The binder covered an acidic patch on a DUF4844 domain-containing protein from Pseudoalteromonas. Aspartates and glutamates lined a helical stretch of this surface and continued into a neighbouring loop, beside a small nonpolar area of leucine and glycine. The binder was a nanobody of 125 residues, with three binding loops, CDR1 to CDR3. All structures and effects on binding described here came from computation rather than experiment.

Target sequence: MYDPLEDIIDQKLDVSDETVRSLISLSKGDLFSDLPGEIPGEKEMLIEHFQTVIDAIIQGIVANPSKLWVFTIIQTALIEIDGEDTETKEHFGDHIEMIMDVLSIESSDGLLGHYL

Starting nanobody: QVQLVESGGGSVQAGGSLRLSCAASGRNFSRLNMAWFRQAPGKERENVAVIFAGDGNTYYAESVKGRFTISRDNAKNTVYLQMNSLKPEDTAVYYCAALRRFYDDGIEESDYSYWGQGTQVTVSS

Predicted complex (target, then binder):
Amino acid sequence: MYDPLEDIIDQKLDVSDETVRSLISLSKGDLFSDLPGEIPGEKEMLIEHFQTVIDAIIQGIVANPSKLWVFTIIQTALIEIDGEDTETKEHFGDHIEMIMDVLSIESSDGLLGHYL
Amino acid sequence: QVQLVESGGGSVQAGGSLRLSCAASGRNFSRLNMAWFRQAPGKERENVAVIFAGDGNTYYAESVKGRFTISRDNAKNTVYLQMNSLKPEDTAVYYCAALRRFYDDGIEESDYSYWGQGTQVTVSS
């Protein structure tokens, strides 16, 4: 069975104290504020999956400054939201990209495109 | 959820210049890869130029390098194509296209999710 993690080109990430502070700041932000809000519980579900991901990254990134490691964590949430509609997935993808920006990751090497 | 509207097309003599604009609606314009494609009569639609989200790196088709410049203004949700030294071979319908950055950096027509209606550019000899 195909696992898109196999296509990830790993990179060592430059993780500083400011990197960690930026992840923490992102985790405390107004998550999914642009979601239309028409589906009961949808925003809360997305927040829960995103929070699980970013908390795990915050806890482990200093010890695991690796693009592959980060996407291993992100994949767990992508699997959980795979059944959602396209607009919901795009909002989730937009927030995952904020994590990538903080970590200076330019590409998911097809991982996000596989699930979103 | 992203709508694109081109403007600025028209007729010009060979050697002239035109500037195309593409206004985007929708969220997160700054995270979109934006592109111009063109389709001449009887030909397949082809990539002309791309401006990528993030650092704003660009790609140009070989036939337009040095003559066309793609640029974007994230504050105005607009992408531009400055076309100089126009040739009759540049005559085509020009389309604005967009792709969410997280689908990676694509230059092929099939990579792009959102399309405008097109604007005609006609270059007479």

Numbering runs sequentially along each chain instead of following an antibody scheme, and all mutations were in the binder. At the start, its CDR1 arginines R27 and R31 formed salt bridges with target D94 and D101, respectively. In CDR3, R100 paired with target E90 and R101 with target D101, while F102 and Y103 lay against the nonpolar area. Each step applied several mutations to the running best, initially this design.

The first step combined S30D and F102Y, and the predicted strength of binding grew. Binder position 30 made no lasting contact either way. F102 had rested on target E90, G93, E97, L112 and L116. In a shifted pose, the tyrosine lay against target E97, M100 and E106 and hydrogen-bonded to target D101 and, through its backbone, S108. The added hydroxyl plausibly suited this polar surface, though neither mutation was tested alone. Both were carried forward.

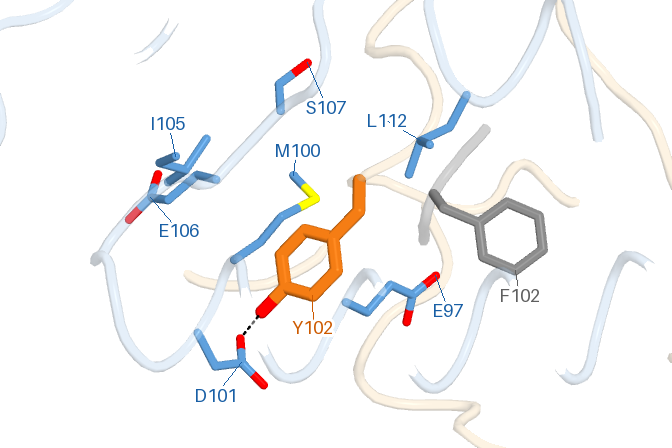
F102Y near target E97, M100 and D101, with the old side chain gray, the new one orange and target residues blue. Only one of the repeated predictions is pictured each time, with dashes for its possible hydrogen bonds; only those that persist from model to model count as bonds in the text.

R31K, R101D and Y103D, applied to this binder, yielded a far looser predicted complex, with no reliable pose. R31 had paired with target E97 and D101, R101 with target E106, and Y103 had covered target L112, G113 and L116. Two new carboxylates facing an acidic surface probably brought repulsion.

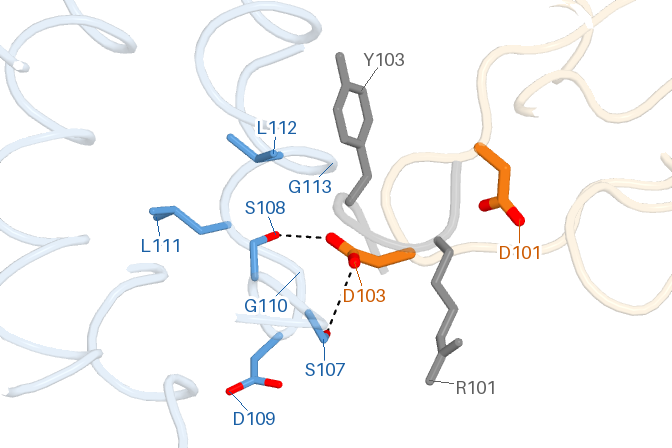
Y103D and R101D beside the target segment from S107 to G113.

With R100I, D104S and Y114V, the modelled interaction suffered severely, and the binder could not be placed with confidence. Isoleucine could not reproduce the salt bridges from R100 to target D94 and E97, nor valine the hydrogen bond from Y114 to target E90. D104 had rested against target G110.

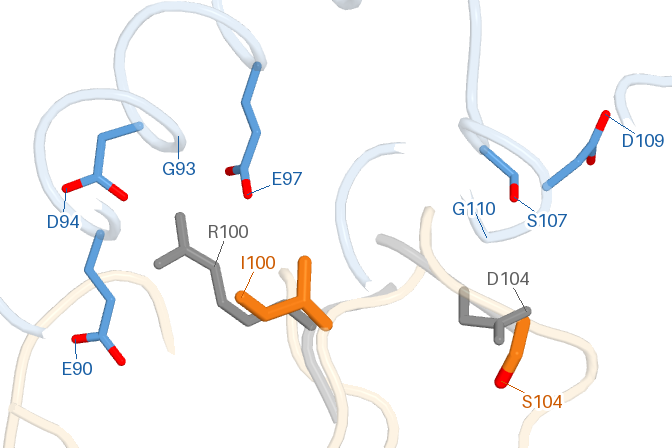
R100I and D104S laid onto the earlier pose, near target D94, E97 and G110.

What R100F, Y103R and Y112F did to predicted binding was reduce it sharply, leaving the pose uncertain. Binder Y112 had no stable contact to lose. The other mutations put a neutral ring where R100 had met two carboxylates and a charge where Y103 had met leucines, both plausible mismatches.

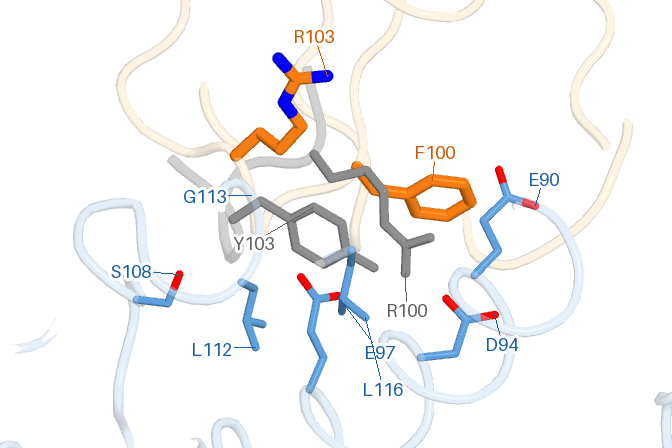
Y103R and R100F near target D94, E97, L112 and L116.

The N28F, Y102F and Y103R variant was expected to bind far less strongly and had no dependable pose. N28 had only grazed target D94. Phenylalanine lacked the hydroxyl with which Y102 could bond to target D101, but the starting design had accommodated it, so the accompanying mutations may have mattered too.

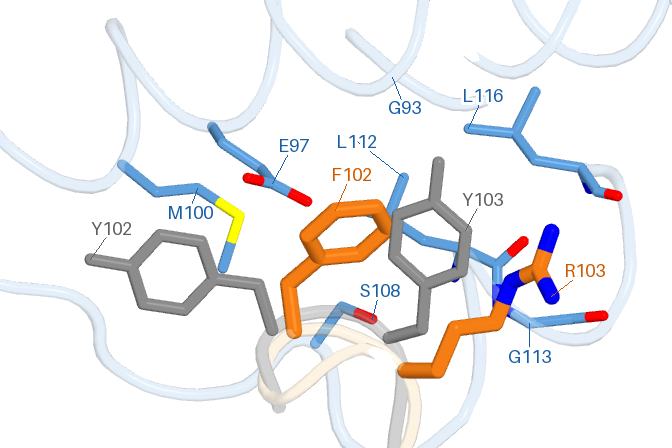
Y102F and Y103R laid onto the earlier pose, near target E97, M100 and L116.

It seemed from the prediction that the R100A, R101L and Y102I variant bound much more weakly than the running best. No clear pose emerged. Three consecutive side chains that had reached target D94, E97, D101 and E106 became aliphatic, probably leaving those carboxylates without partners.

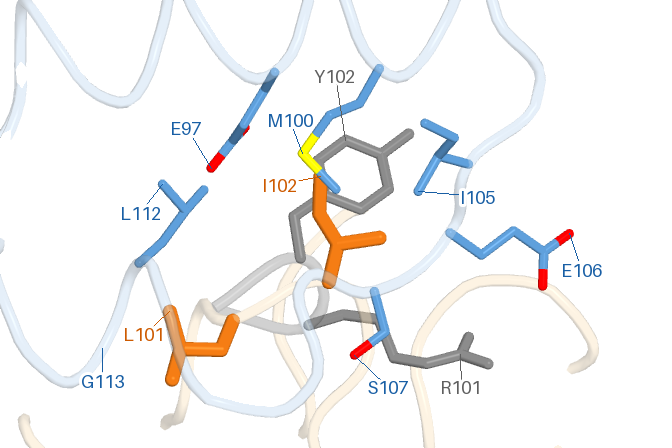
Y102I and R101L laid onto the earlier pose, near target E97, M100 and E106.

For the G54A, D55N and G106S variant, the computed strength of binding grew. None of these positions had been making a steady contact. Now, in CDR2, A54 brushed target E106 and N55 hydrogen-bonded to it, while binder S106 stayed clear. An amide can donate a hydrogen bond to a carboxylate that would repel aspartate, which may explain the gain. The pose also shifted: R31 settled against target D94 and E97, and R27 against target D34, while Y102 lost its bond to target D101 and R100 its bridge to target E97. All three mutations were kept.

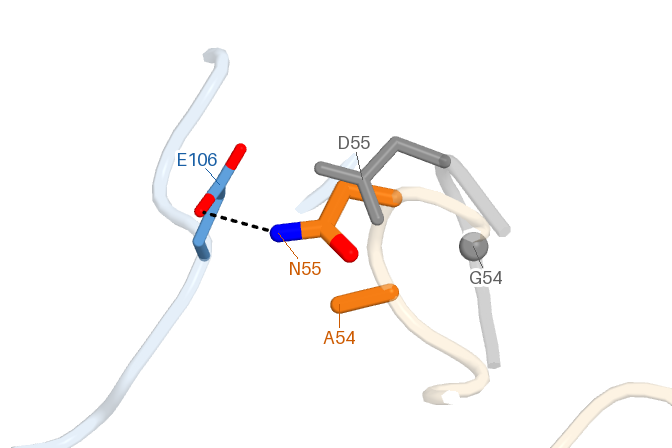
D55N and G54A beside target E106, with the old binder laid onto the new pose.

Introducing F52W, Y103R and D105W yielded a looser binder in the model. Neither tryptophan found a lasting contact, just as the residues they replaced had not. R103 kept the hydrogen bond that Y103 had made to the backbone of target L116 but no longer lay on target G113, suggesting that the flat ring fitted better there. Binder R27 also lost touch with target D34.

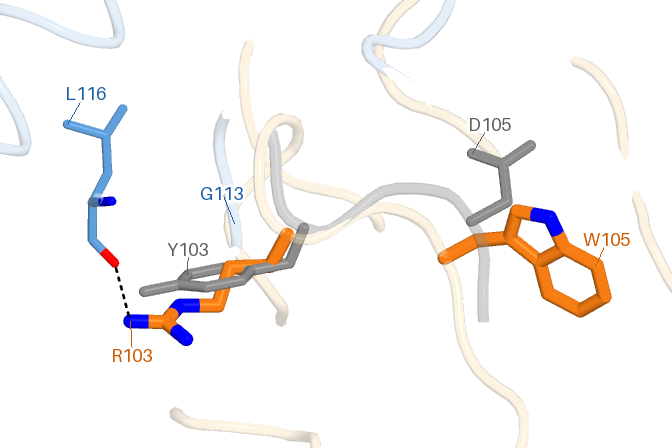
Y103R and D105W, with target G113 and L116.

The predicted interaction between the target and the Y103R, D105W and I107T variant suffered badly. The same contacts with target G113 and D34 disappeared, and binder positions 105 and 107 stayed off the target before and after. The contacts did not explain why this loss was larger.

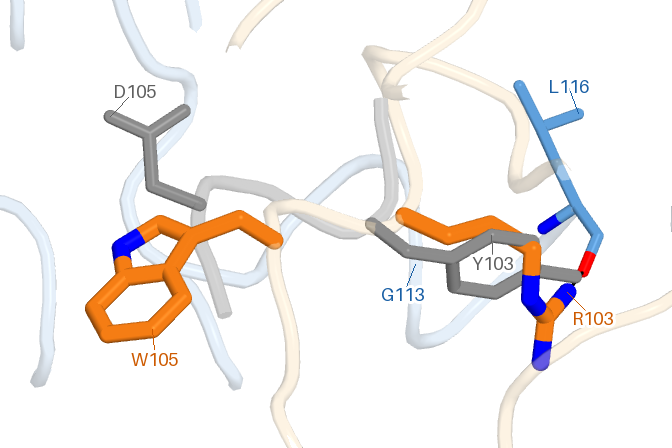
Y103R and D105W in this variant, with target G113 and L116.

Together, Y103R, E109A and Y112F reduced predicted binding. Binder positions 109 and 112 remained out of contact. Arginine again gave up the packing on target G113, while Y102 left target E90 and E97, and R27 left target D34. New bonds from R27 to the backbone of target E90 and from R101 to target E97 apparently did not compensate.

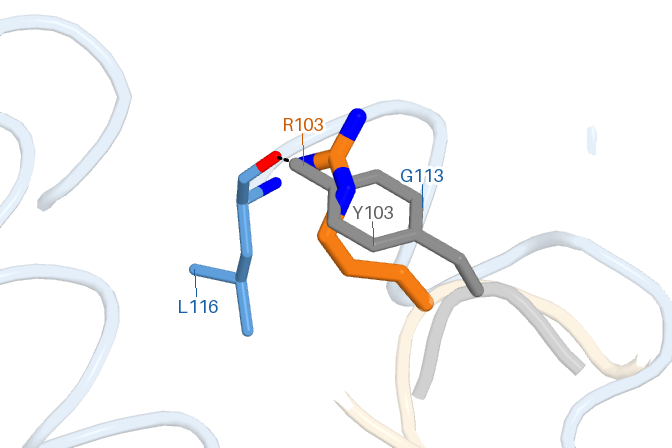
Y103R beside target G113 and L116.

The A54V, Y112F and S113D variant probably bound far less strongly, according to a prediction that gave no trustworthy pose. Only A54 had touched the target, lightly, at E106. Valine may have crowded that spot, or the added negative charge may have been unwelcome, but the contacts did not settle the cause.

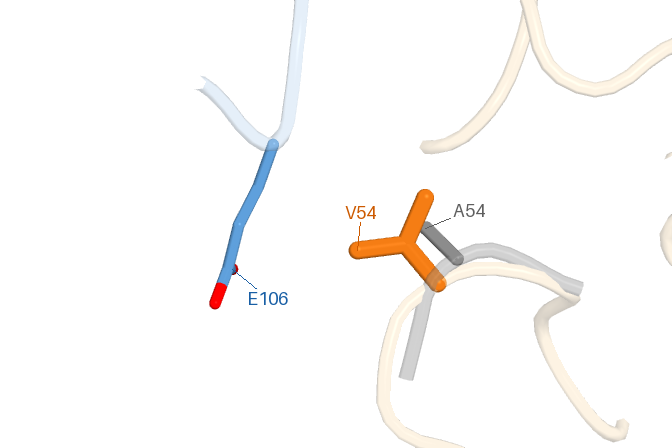
A54V beside target E106.

With L99A, D105W and I107T, the modelled binder appeared to hold the target more strongly than the running best. Binder positions 99 and 107 made no steady contact before or after. W105, unlike the aspartate it replaced, packed against target E106, as A54 and N55 now did too. Y102 gained contact with target G113 and left target E90, G93 and E97.

D105W and I107T had fared badly alongside Y103R, so their value seemed to depend on context. Keeping Y103, shortening L99, or both may have let the tryptophan reach the target. All three mutations were carried forward.

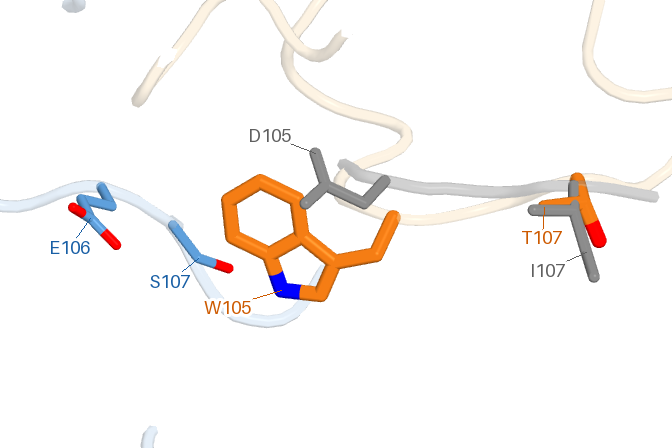
D105W and I107T near target E106 and S107.

For the R27T and R101Y variant, predicted binding strength shrank greatly and the pose became unreliable. R27 had bonded to target H91 and D94. R101 had lain along target E97, paired with target D101 and hydrogen-bonded to the backbone of target I105. Both replacements could still form hydrogen bonds, but neither could supply a salt bridge.

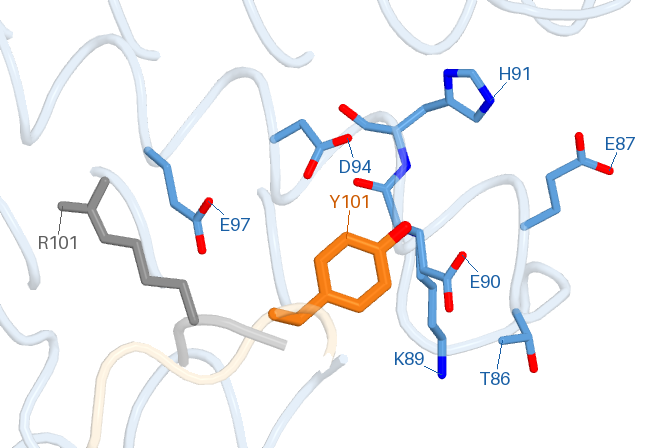
R101Y laid onto the earlier pose, near target E90, H91, D94 and E97.

N55D, R101K and Y114L yielded a much looser computed complex, without a settled pose. Aspartate restored a negative charge where N55 had bonded to target E106, and leucine removed the hydroxyl directed at target E90. Lysine kept the charge of R101, though it may have been less able to span target D101 and the I105 backbone.

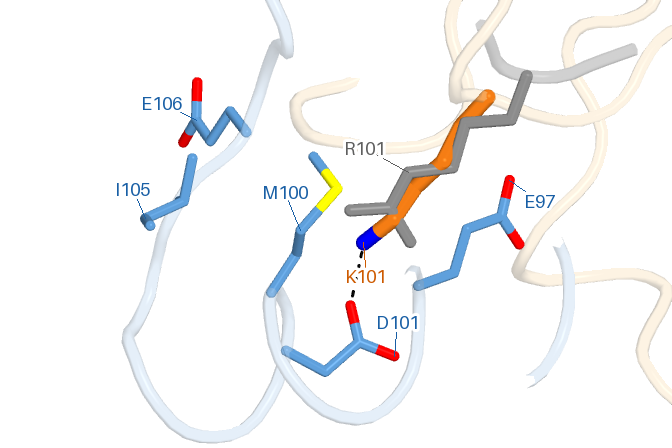
R101K near target E97, D101 and I105.

Under R100G, Y102F and Y114D, the predicted interaction suffered heavily, and no convincing placement was found. Y102 had covered target L112, G113 and L116, which phenylalanine could in principle also do. The likelier damage was at target E90, which lost both its salt bridge from R100 and its hydrogen bond from Y114, the latter residue giving way to a like charge.

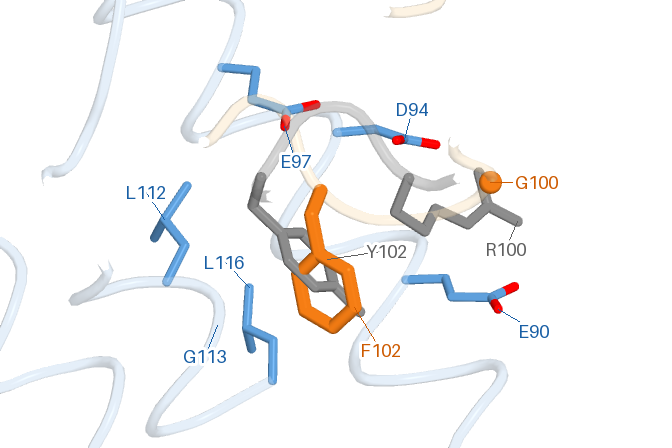
Y102F and R100G near target E90, L112 and L116.

The effect of A54R, R101W and Y102Q on modelled binding was to reduce it greatly. The binder adopted a different pose, in which R54 paired with target D109 instead of resting on target E106. W101 no longer bridged to target D101, but hydrogen-bonded to target E97 and occupied target L112 and L116, formerly covered by Y102. Q102 merely skimmed target G110. The new contacts were apparently a poor exchange for the old.

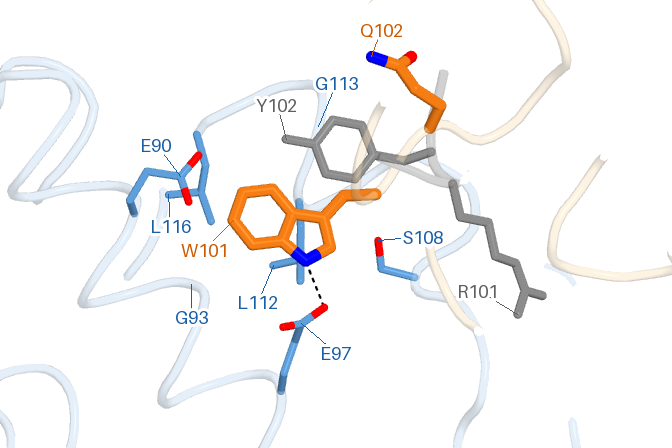
R101W and Y102Q near target E97, L112 and L116, with the old binder laid onto the new pose.

The R31K and Y102S variant was predicted to bind far less strongly, in no well-defined pose. Lysine lacked the broad guanidinium group with which R31 had engaged both target E97 and D101, and serine was probably too small to cover the target's leucines as Y102 had.

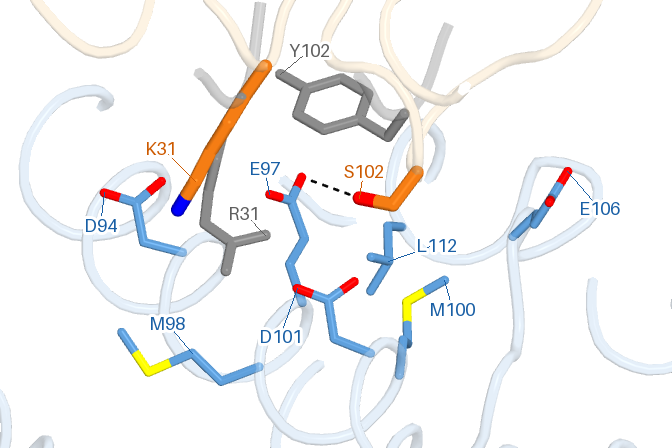
Y102S and R31K near target E97, D101 and L112.

The R31T and R101V variant seemed, in the model, to bind much less strongly than the running best, and its placement was uncertain. Both arginines had contacted target E97 and formed salt bridges with target D101. Short, neutral side chains presumably left this acidic pair unmatched.

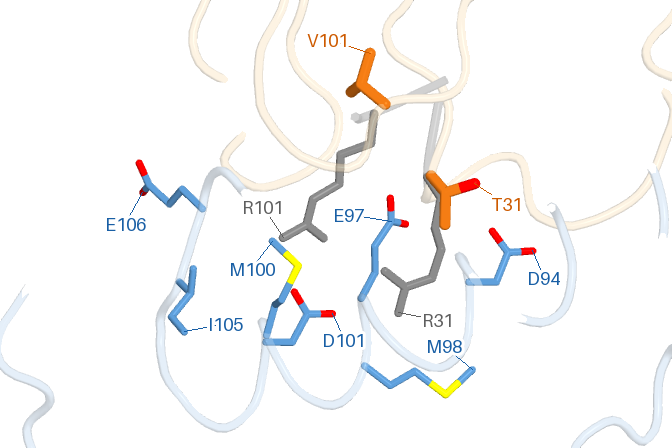
R31T and R101V laid onto the earlier pose, near target D94, E97 and D101.

The best design overall carried S30D, G54A, D55N, L99A, F102Y, D105W, G106S and I107T. It was predicted to bind far better than the starting nanobody, with a confidently modelled interface.

Final nanobody: QVQLVESGGGSVQAGGSLRLSCAASGRNFDRLNMAWFRQAPGKERENVAVIFAANGNTYYAESVKGRFTISRDNAKNTVYLQMNSLKPEDTAVYYCAAARRYYDWSTEESDYSYWGQGTQVTVSS

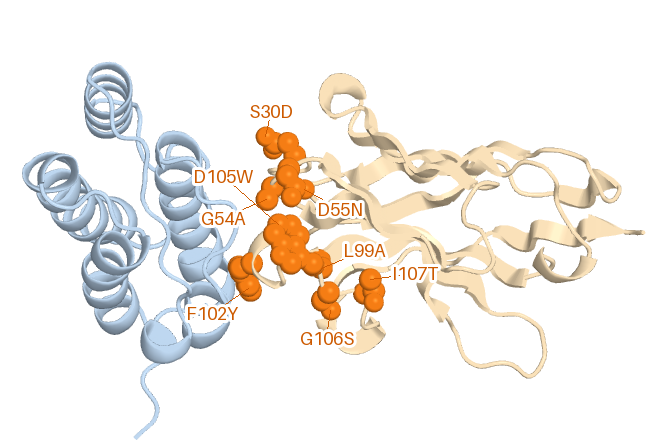
The whole final complex, with the target pale blue, the binder pale orange and side chains that differ from the start as orange spheres.

The predictions favored a binder that met the target's row of carboxylates with arginines: R100 at target E90, R27 at D94, R31 at E97 and D101, and R101 at D101. Hydrogen bonds from binder Y114, N28 and D104 to target E90, D94 and S107, respectively, supported them. Around target E106, the favored residues were neutral, with a small A54, a hydrogen-bond donor at N55 and a broad ring at W105. Target L112, G113 and L116 were best served by an aromatic Y102, with tyrosine retained beside it at 103.

The predictions disfavored new acids facing the target's carboxylates, a charge at binder position 103, and any replacement of the four arginines, even by lysine. Because mutations always came in groups, these preferences are better supported as a pattern than position by position.